# Editing a minibinder against a DUF4399 domain-containing protein

The target is a bacterial DUF4399 domain-containing protein.

Target sequence: MYKFIAVAALVASAAWGTADFAMAAGTPAPSGAYAYIGYPNDGQVVPANKPFRVWFGLRFMGVAPKGVKYPNTGHHHLLIDTDLPPADQEIPSDRNHLHFGAGETETMIQLPPGKHTLQLLMGDYMHVPHQPPVYSKKITVIAR

Starting binder sequence: MRKMKVKIGNKTFILKEKEDGWYLVYSKNGKPEFIIEVTDFPDEGYEIRYKPIEKSDPKDVELAFRIFEKMVKFFRENPEVEELEVEAEVEEE

Folding the sequences together gives this model.
């Protein structure tokens, strides 16, 4: 038999609506949050002109789809052969800035032969980096 | 493994324990819409993932994140509890 007192308090507290967190500039990031690329590894050889997996990691934060306003959440953007964009503007969406607004935590990409860089950057519900930015180390892969 | 079911009107939140964390299945009108999963990494924090099944209203996802956090907190604060089921009334928005 379960104790209702604690559960009732939990349900009542959790059943009420949400506040809008995003009316001010910049969505705060939780302390210590970072992204990382779980695969491929830095320096790894990947097949040229064929799909390979990229696995998105995150710590001290949650993945949520675009449009969801909840503290300490965001979604991944994969930066290919480019540097971190300005932290106070919407992250670009193009072939160097892939957007995973459905909350994807992995993808398949293709790269032409040569050296390439990969880096993850979290975007908030409006595709703007958090404050401070939550990102991964930039890794190098070799497509051949 | 520990579990909790919370029903609020036509919305159902089922939390289940897994080896290295928790997952919550959200259903609306008896139909699963998404899963929220936390995985704990000893000394390296945690990660929360959203796994869509069907398209969902962003406000329902926001609610599910809030309830998920509270459900996990409840079990961390009440380690003797193995299973709970609760039904609550929802105030009109």

Every structure and binding outcome here comes from computation, not experiment.

## Step 1: Glu47Asp/Glu62Asp

Binder Glu47 forms a salt bridge with target Arg59 and hydrogen-bonds to the Leu58 backbone, while binder Glu62 contacts target Val68 and Lys69. Shortening both is expected to reduce affinity sharply. No reliable complex emerges, perhaps because aspartate cannot reach one or both sets of partners.

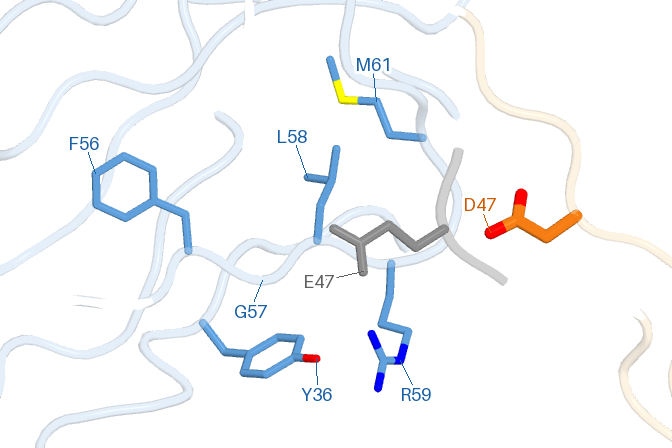
Glu47Asp overlaid on the earlier pose, with the old side chain gray, the new one orange, and target residues, including Leu58 and Arg59, blue. Each close-up shows one of several predicted models, with close polar atoms joined by dashes; the text counts only contacts that most of the models share.

## Step 2: Phe65Tyr/Arg66Ala

In the binder's helix, Phe65 rests against target Ala64, Tyr70 and Thr73, and Arg66 against target Ala14 and Tyr70. Predicted affinity increases, and this variant becomes the parent sequence.

Tyr65 keeps the Tyr70 and Thr73 contacts, meets target Gly62 and hydrogen-bonds to the target's Val63 backbone. Ala66 retains both of arginine's partners. The new hydroxyl may explain the gain, but this step cannot separate the edits.

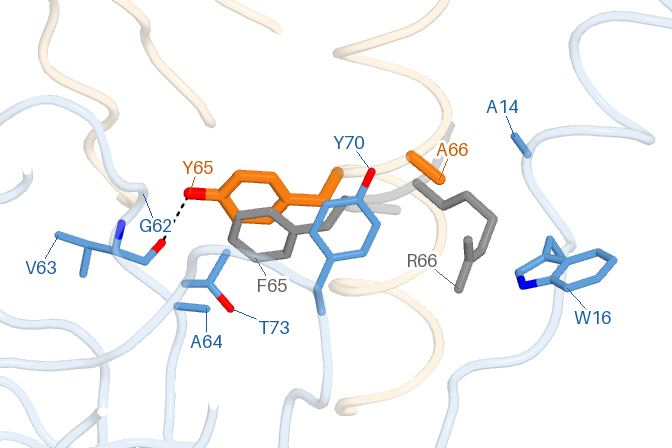
Phe65Tyr/Arg66Ala with target Ala14, Gly62, Val63, Tyr70 and Thr73.

## Step 3: Tyr65Leu/Val81Asn

Leucine replaces the ring that bonds to target Val63, and asparagine replaces a loop valine touching target Tyr2 and Phe4. The result is a large predicted loss. The binder shifts, Leu65 contacts only target Tyr70, and Asn81 finds no lasting partner. Lost packing at either site could be responsible.

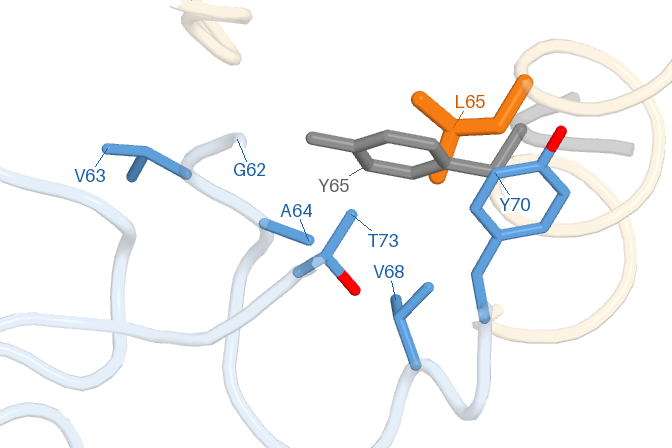
Tyr65Leu with target Gly62, Val63, Tyr70 and Thr73.

## Step 4: Tyr65Phe

This edit removes only the hydroxyl that bonds to the target's Val63 backbone. Predicted affinity decreases. Phe65 still packs against target Ala64, Tyr70 and Thr73, but binder Glu47, Tyr50 and Pro58 lose contacts with target Tyr36, Val63 and Val68, respectively. With Ala66 unchanged, the comparison isolates the hydroxyl, which probably helps seat the wider interface.

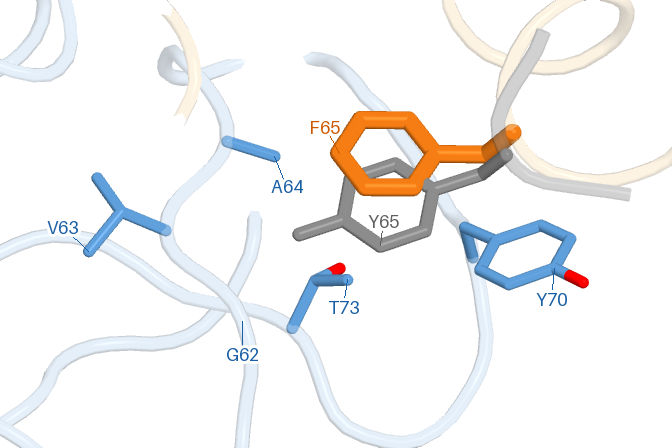
Tyr65Phe with target Val63, Ala64, Tyr70 and Thr73.

## Step 5: Ile48Met/Leu84Asp

Binder Ile48 lies against target Gly62 and pairs its backbone with Val63, while binder Leu84 touches target Tyr2, Lys3 and Val7. The pair is computed to be strongly unfavorable, with no dependable binding arrangement. Aspartate may put charge into a largely nonpolar contact, and methionine may support the strand less well.

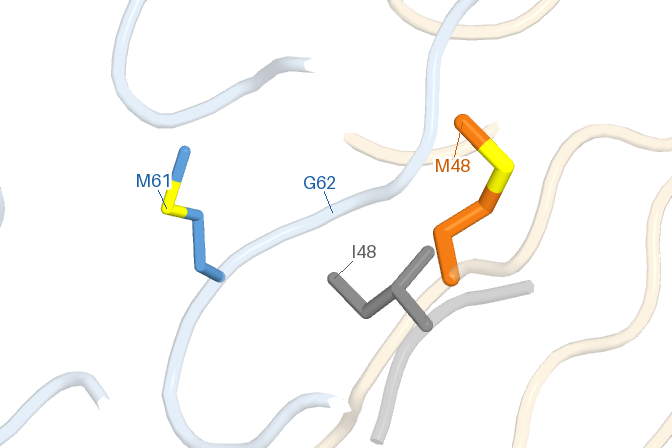
Ile48Met overlaid on the earlier pose, beside target Met61 and Gly62.

## Step 6: Val6Leu/Tyr65Phe

Val6, in the binder's first strand, grazes target Val11, and Tyr65 supplies the bond to target Val63. Predicted affinity decreases steeply. The binder moves, Leu6 has no persistent contact, and Phe65 packs without that bond. The loss exceeds that of Tyr65Phe alone, suggesting that leucine adds a cost in this setting.

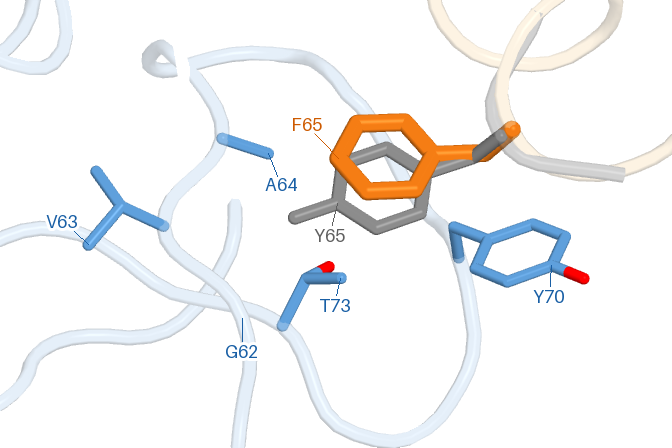
Tyr65Phe among target Gly62, Val63, Ala64 and Tyr70.

## Step 7: Tyr50Ser/Pro52Asn

On the binder's fifth strand, Tyr50 covers target Val63 and Pro65, while Pro52 brushes target Ala102. These edits are predicted to destabilize the complex severely, and the binder cannot be placed with confidence. Serine is probably too small to replace the ring's packing, though Asn52 may contribute.

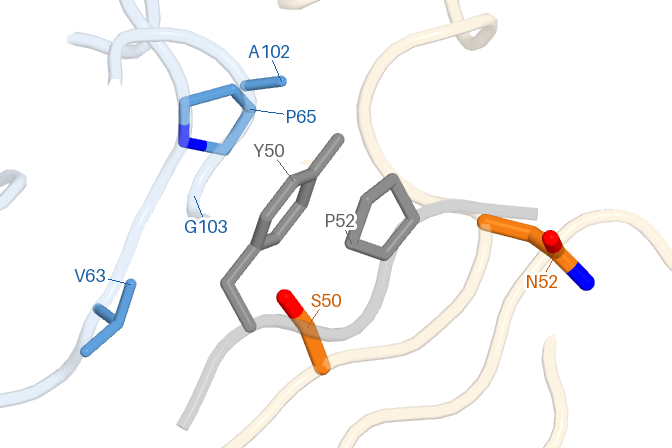
Tyr50Ser/Pro52Asn with target Val63, Pro65 and Ala102.

## Step 8: Ala66Val/Phe74Met

Both edits fall in the binder's helix, where Ala66 meets target Ala14 and Tyr70, and Phe74 meets target Phe4. A predicted loss follows. Val66 keeps only Tyr70, and Met74 makes no sustained contact. Either the missing aromatic packing or valine's poorer fit to a helix could account for it.

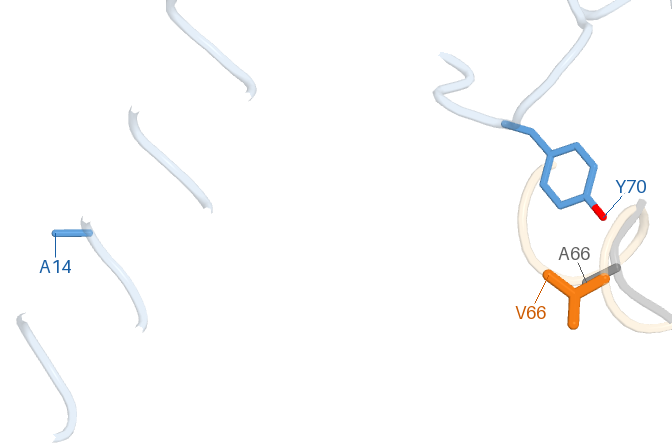
Ala66Val with target Ala14 and Tyr70.

## Step 9: Pro52Lys/Ile67Tyr

Binder Pro52 and Ile67 make only glancing contact with target Ala102 and Ala14, respectively. Replacing them is expected to enhance affinity, and both edits enter the parent sequence.

Lys52 still just brushes Ala102, and Tyr67 has no stable partner, so the contacts do not explain the gain. Removing proline from a strand might help the binder's own fold.

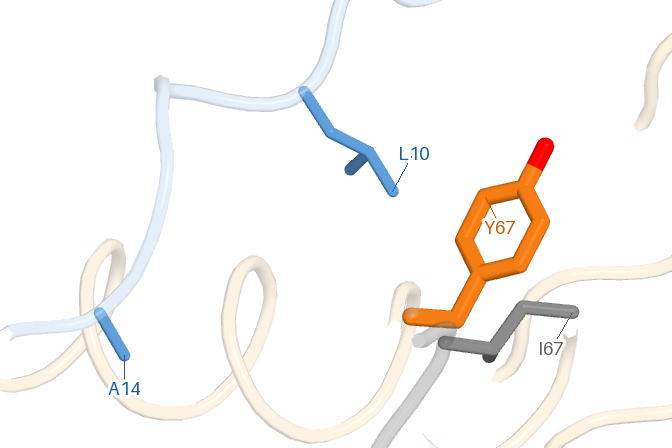
Ile67Tyr with target Leu10 and Ala14.

## Step 10: Tyr50Glu/Glu87Asp

Binder Tyr50 lies over target Val63 and Pro65, while Glu87, on the sixth strand, scarcely reaches target Lys3. The predicted loss is large, leaving no trustworthy pose. As in step 7, a polar side chain replaces a ring on a nonpolar patch. That points to position 50, although neither step changes it alone.

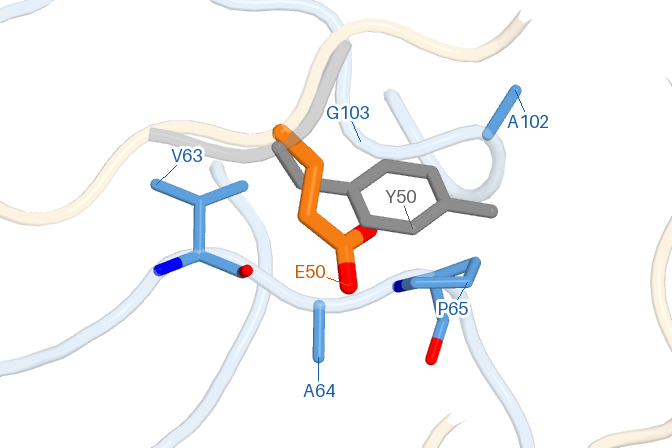
Tyr50Glu overlaid on the earlier pose, near target Val63, Ala64 and Pro65.

## Step 11: Val38Gln

Val38, on the binder's fourth strand, has no consistent contact with the target. The edit is computed to be favorable and joins the parent sequence.

Gln38 has no regular partner either, but the pose adjusts: binder Tyr46 adds a hydrogen bond to the target's Phe60 backbone, and Tyr65 regains packing against target Gly62. The benefit therefore appears indirect.

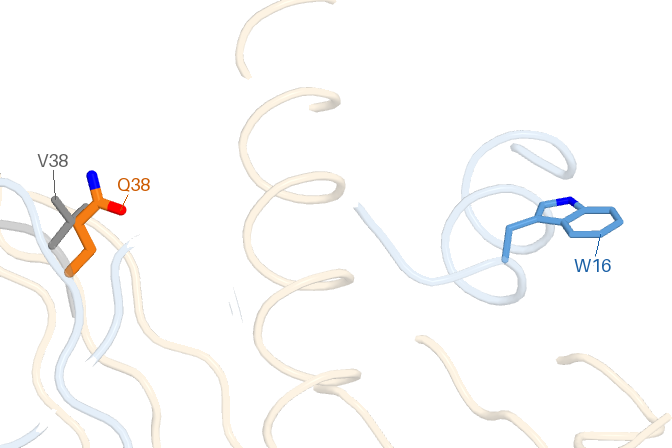
Val38Gln with target Trp16.

## Step 12: Lys52Pro/Tyr65Phe

Two binder positions revert: Lys52, which skims target Ala102, and Tyr65, which bonds to target Val63. Predicted affinity decreases. Pro52 keeps the marginal contact, but Phe65 lacks the bond, and binder Glu47 and Tyr50 again lose target Tyr36 and Val63. The resemblance to step 4 implicates the missing hydroxyl.

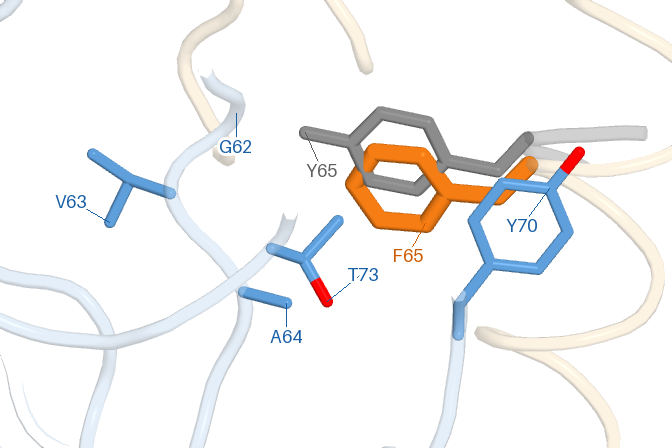
Tyr65Phe beside target Val63, Ala64, Tyr70 and Thr73.

## Step 13: Tyr65Glu/Tyr67Met

Binder Tyr65 sits among target Gly62, Val63, Tyr70 and Thr73, and Tyr67 now rests on target Ala14. Replacing both is expected to reduce affinity greatly. No convincing complex is found. Glutamate lacks the ring and, when charged, cannot donate a side-chain hydrogen bond, a plausible cause, though Met67 may share responsibility.

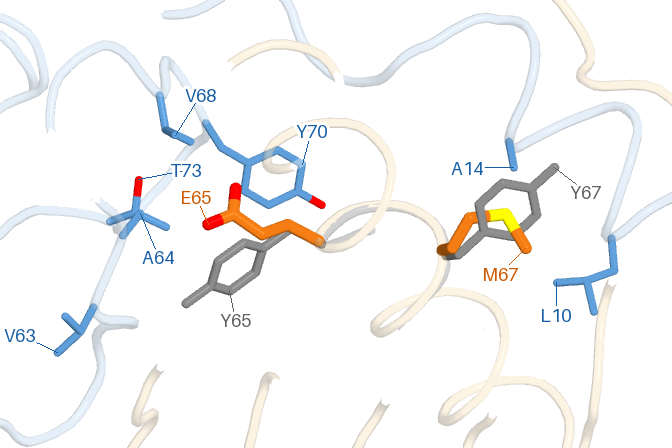
Tyr65Glu/Tyr67Met overlaid on the earlier pose, with target Ala14, Val63 and Tyr70.

## Step 14: Val6Leu

Binder Val6, lightly touching target Val11, now changes alone. Predicted affinity is essentially unchanged, and the parent sequence stays. Leu6 makes the same faint contact. Its apparent cost in step 6 may have depended on Phe65 or on other differences in that earlier sequence.

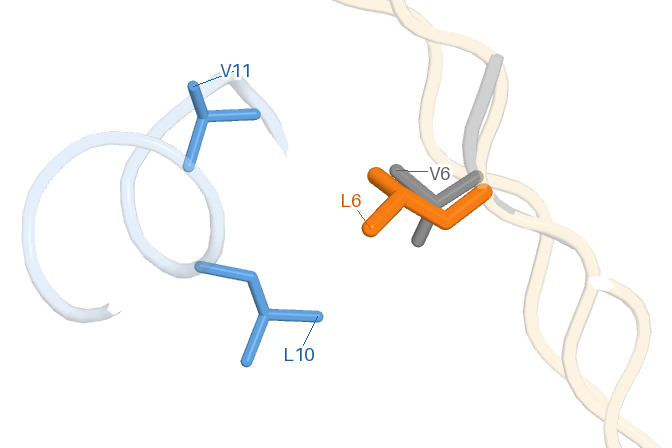
Val6Leu with target Leu10 and Val11.

## Step 15: Phe41Ile/Tyr67Ser

Phe41, on the binder's fourth strand, leans on target Arg59, and Tyr67 on target Ala14. The pair is computed to be roughly neutral and is not kept.

Ile41 still meets Arg59, and in a shifted pose Ser67 hydrogen-bonds to target Trp16. Binder Val6 and Ile8 also reach Trp16, while Lys70 loses its packing against target Ser13 and Ala14, and Tyr46 loses a bond to target Phe60. These changes may cancel.

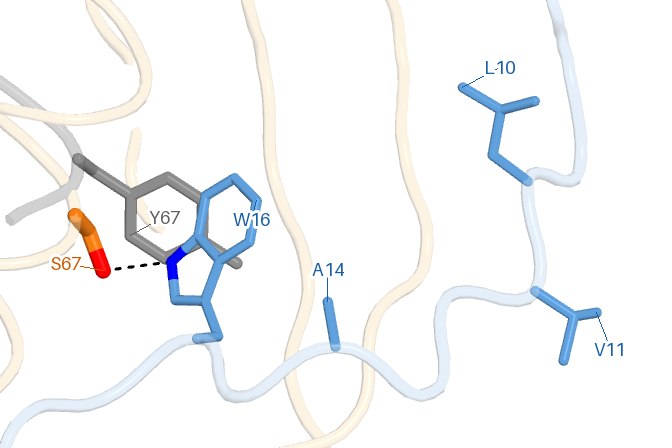
Tyr67Ser with target Ala14 and Trp16.

## Step 16: Glu83Gln

Glu83, on the binder's sixth strand, only grazes target Tyr2, Lys3 and Phe4. Removing its charge leaves predicted affinity about level, so the parent sequence stands. Gln83 holds no lasting contact, suggesting that this position contributes little.

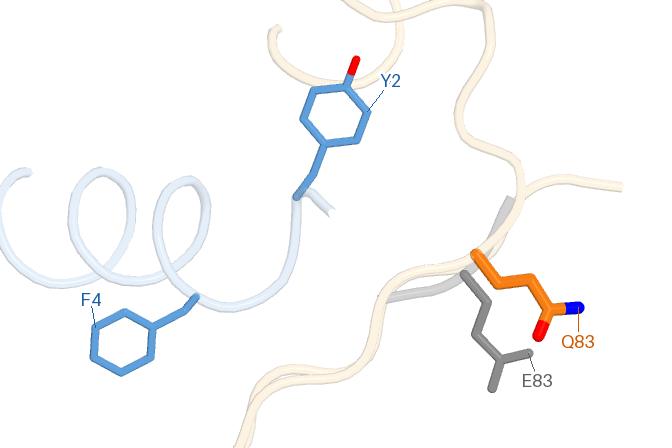
Glu83Gln with target Tyr2 and Phe4.

## The final design

The best design comes from step 11 and carries Val38Gln/Pro52Lys/Phe65Tyr/Arg66Ala/Ile67Tyr. It shows a large predicted gain over the start, with a confidently modelled interface.

Final sequence: MRKMKVKIGNKTFILKEKEDGWYLVYSKNGKPEFIIEQTDFPDEGYEIRYKKIEKSDPKDVELAYAYFEKMVKFFRENPEVEELEVEAEVEEE

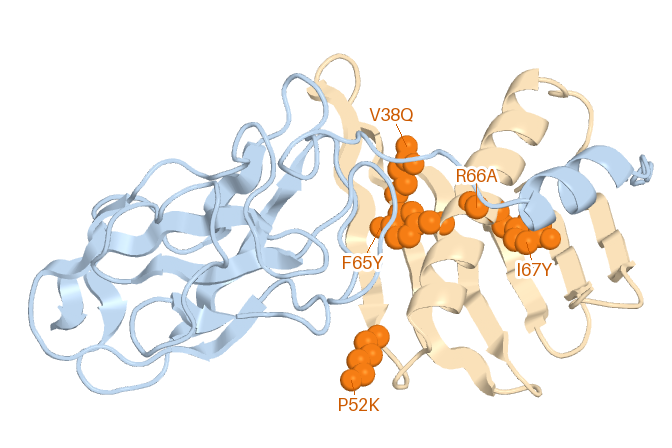
The whole final complex, with the target pale blue, the binder pale orange, and side chains that differ from the start as orange spheres.

## What this target wants from a binder

The predictions favor a strand and a helix that together grip the target from Leu58 to Thr73. On the strand, binder Tyr46 and Ile48 pair with the target backbone at Phe60, Met61 and Val63. Position 47 appears to suit an acid long enough to reach target Arg59, and position 50 a ring covering target Val63 and Pro65.

On the helix, the best-supported preference is tyrosine at 65, whose ring packs against target Tyr70 and Thr73 while its hydroxyl bonds to the Val63 backbone. Binder Glu62 holds target Val68 and Lys69, and farther away, nonpolar Leu84 covers target Phe4 and Val7. Gln38 is favored, apparently indirectly, while Lys52 and Tyr67 are supported only as a pair.

The predictions argue against removing the hydroxyl or ring at 65. Less certainly, because the edits come in pairs, they also disfavor shortening the acids at 47 and 62, placing serine or glutamate at 50, combining Val66 with Met74, and introducing charge at 84.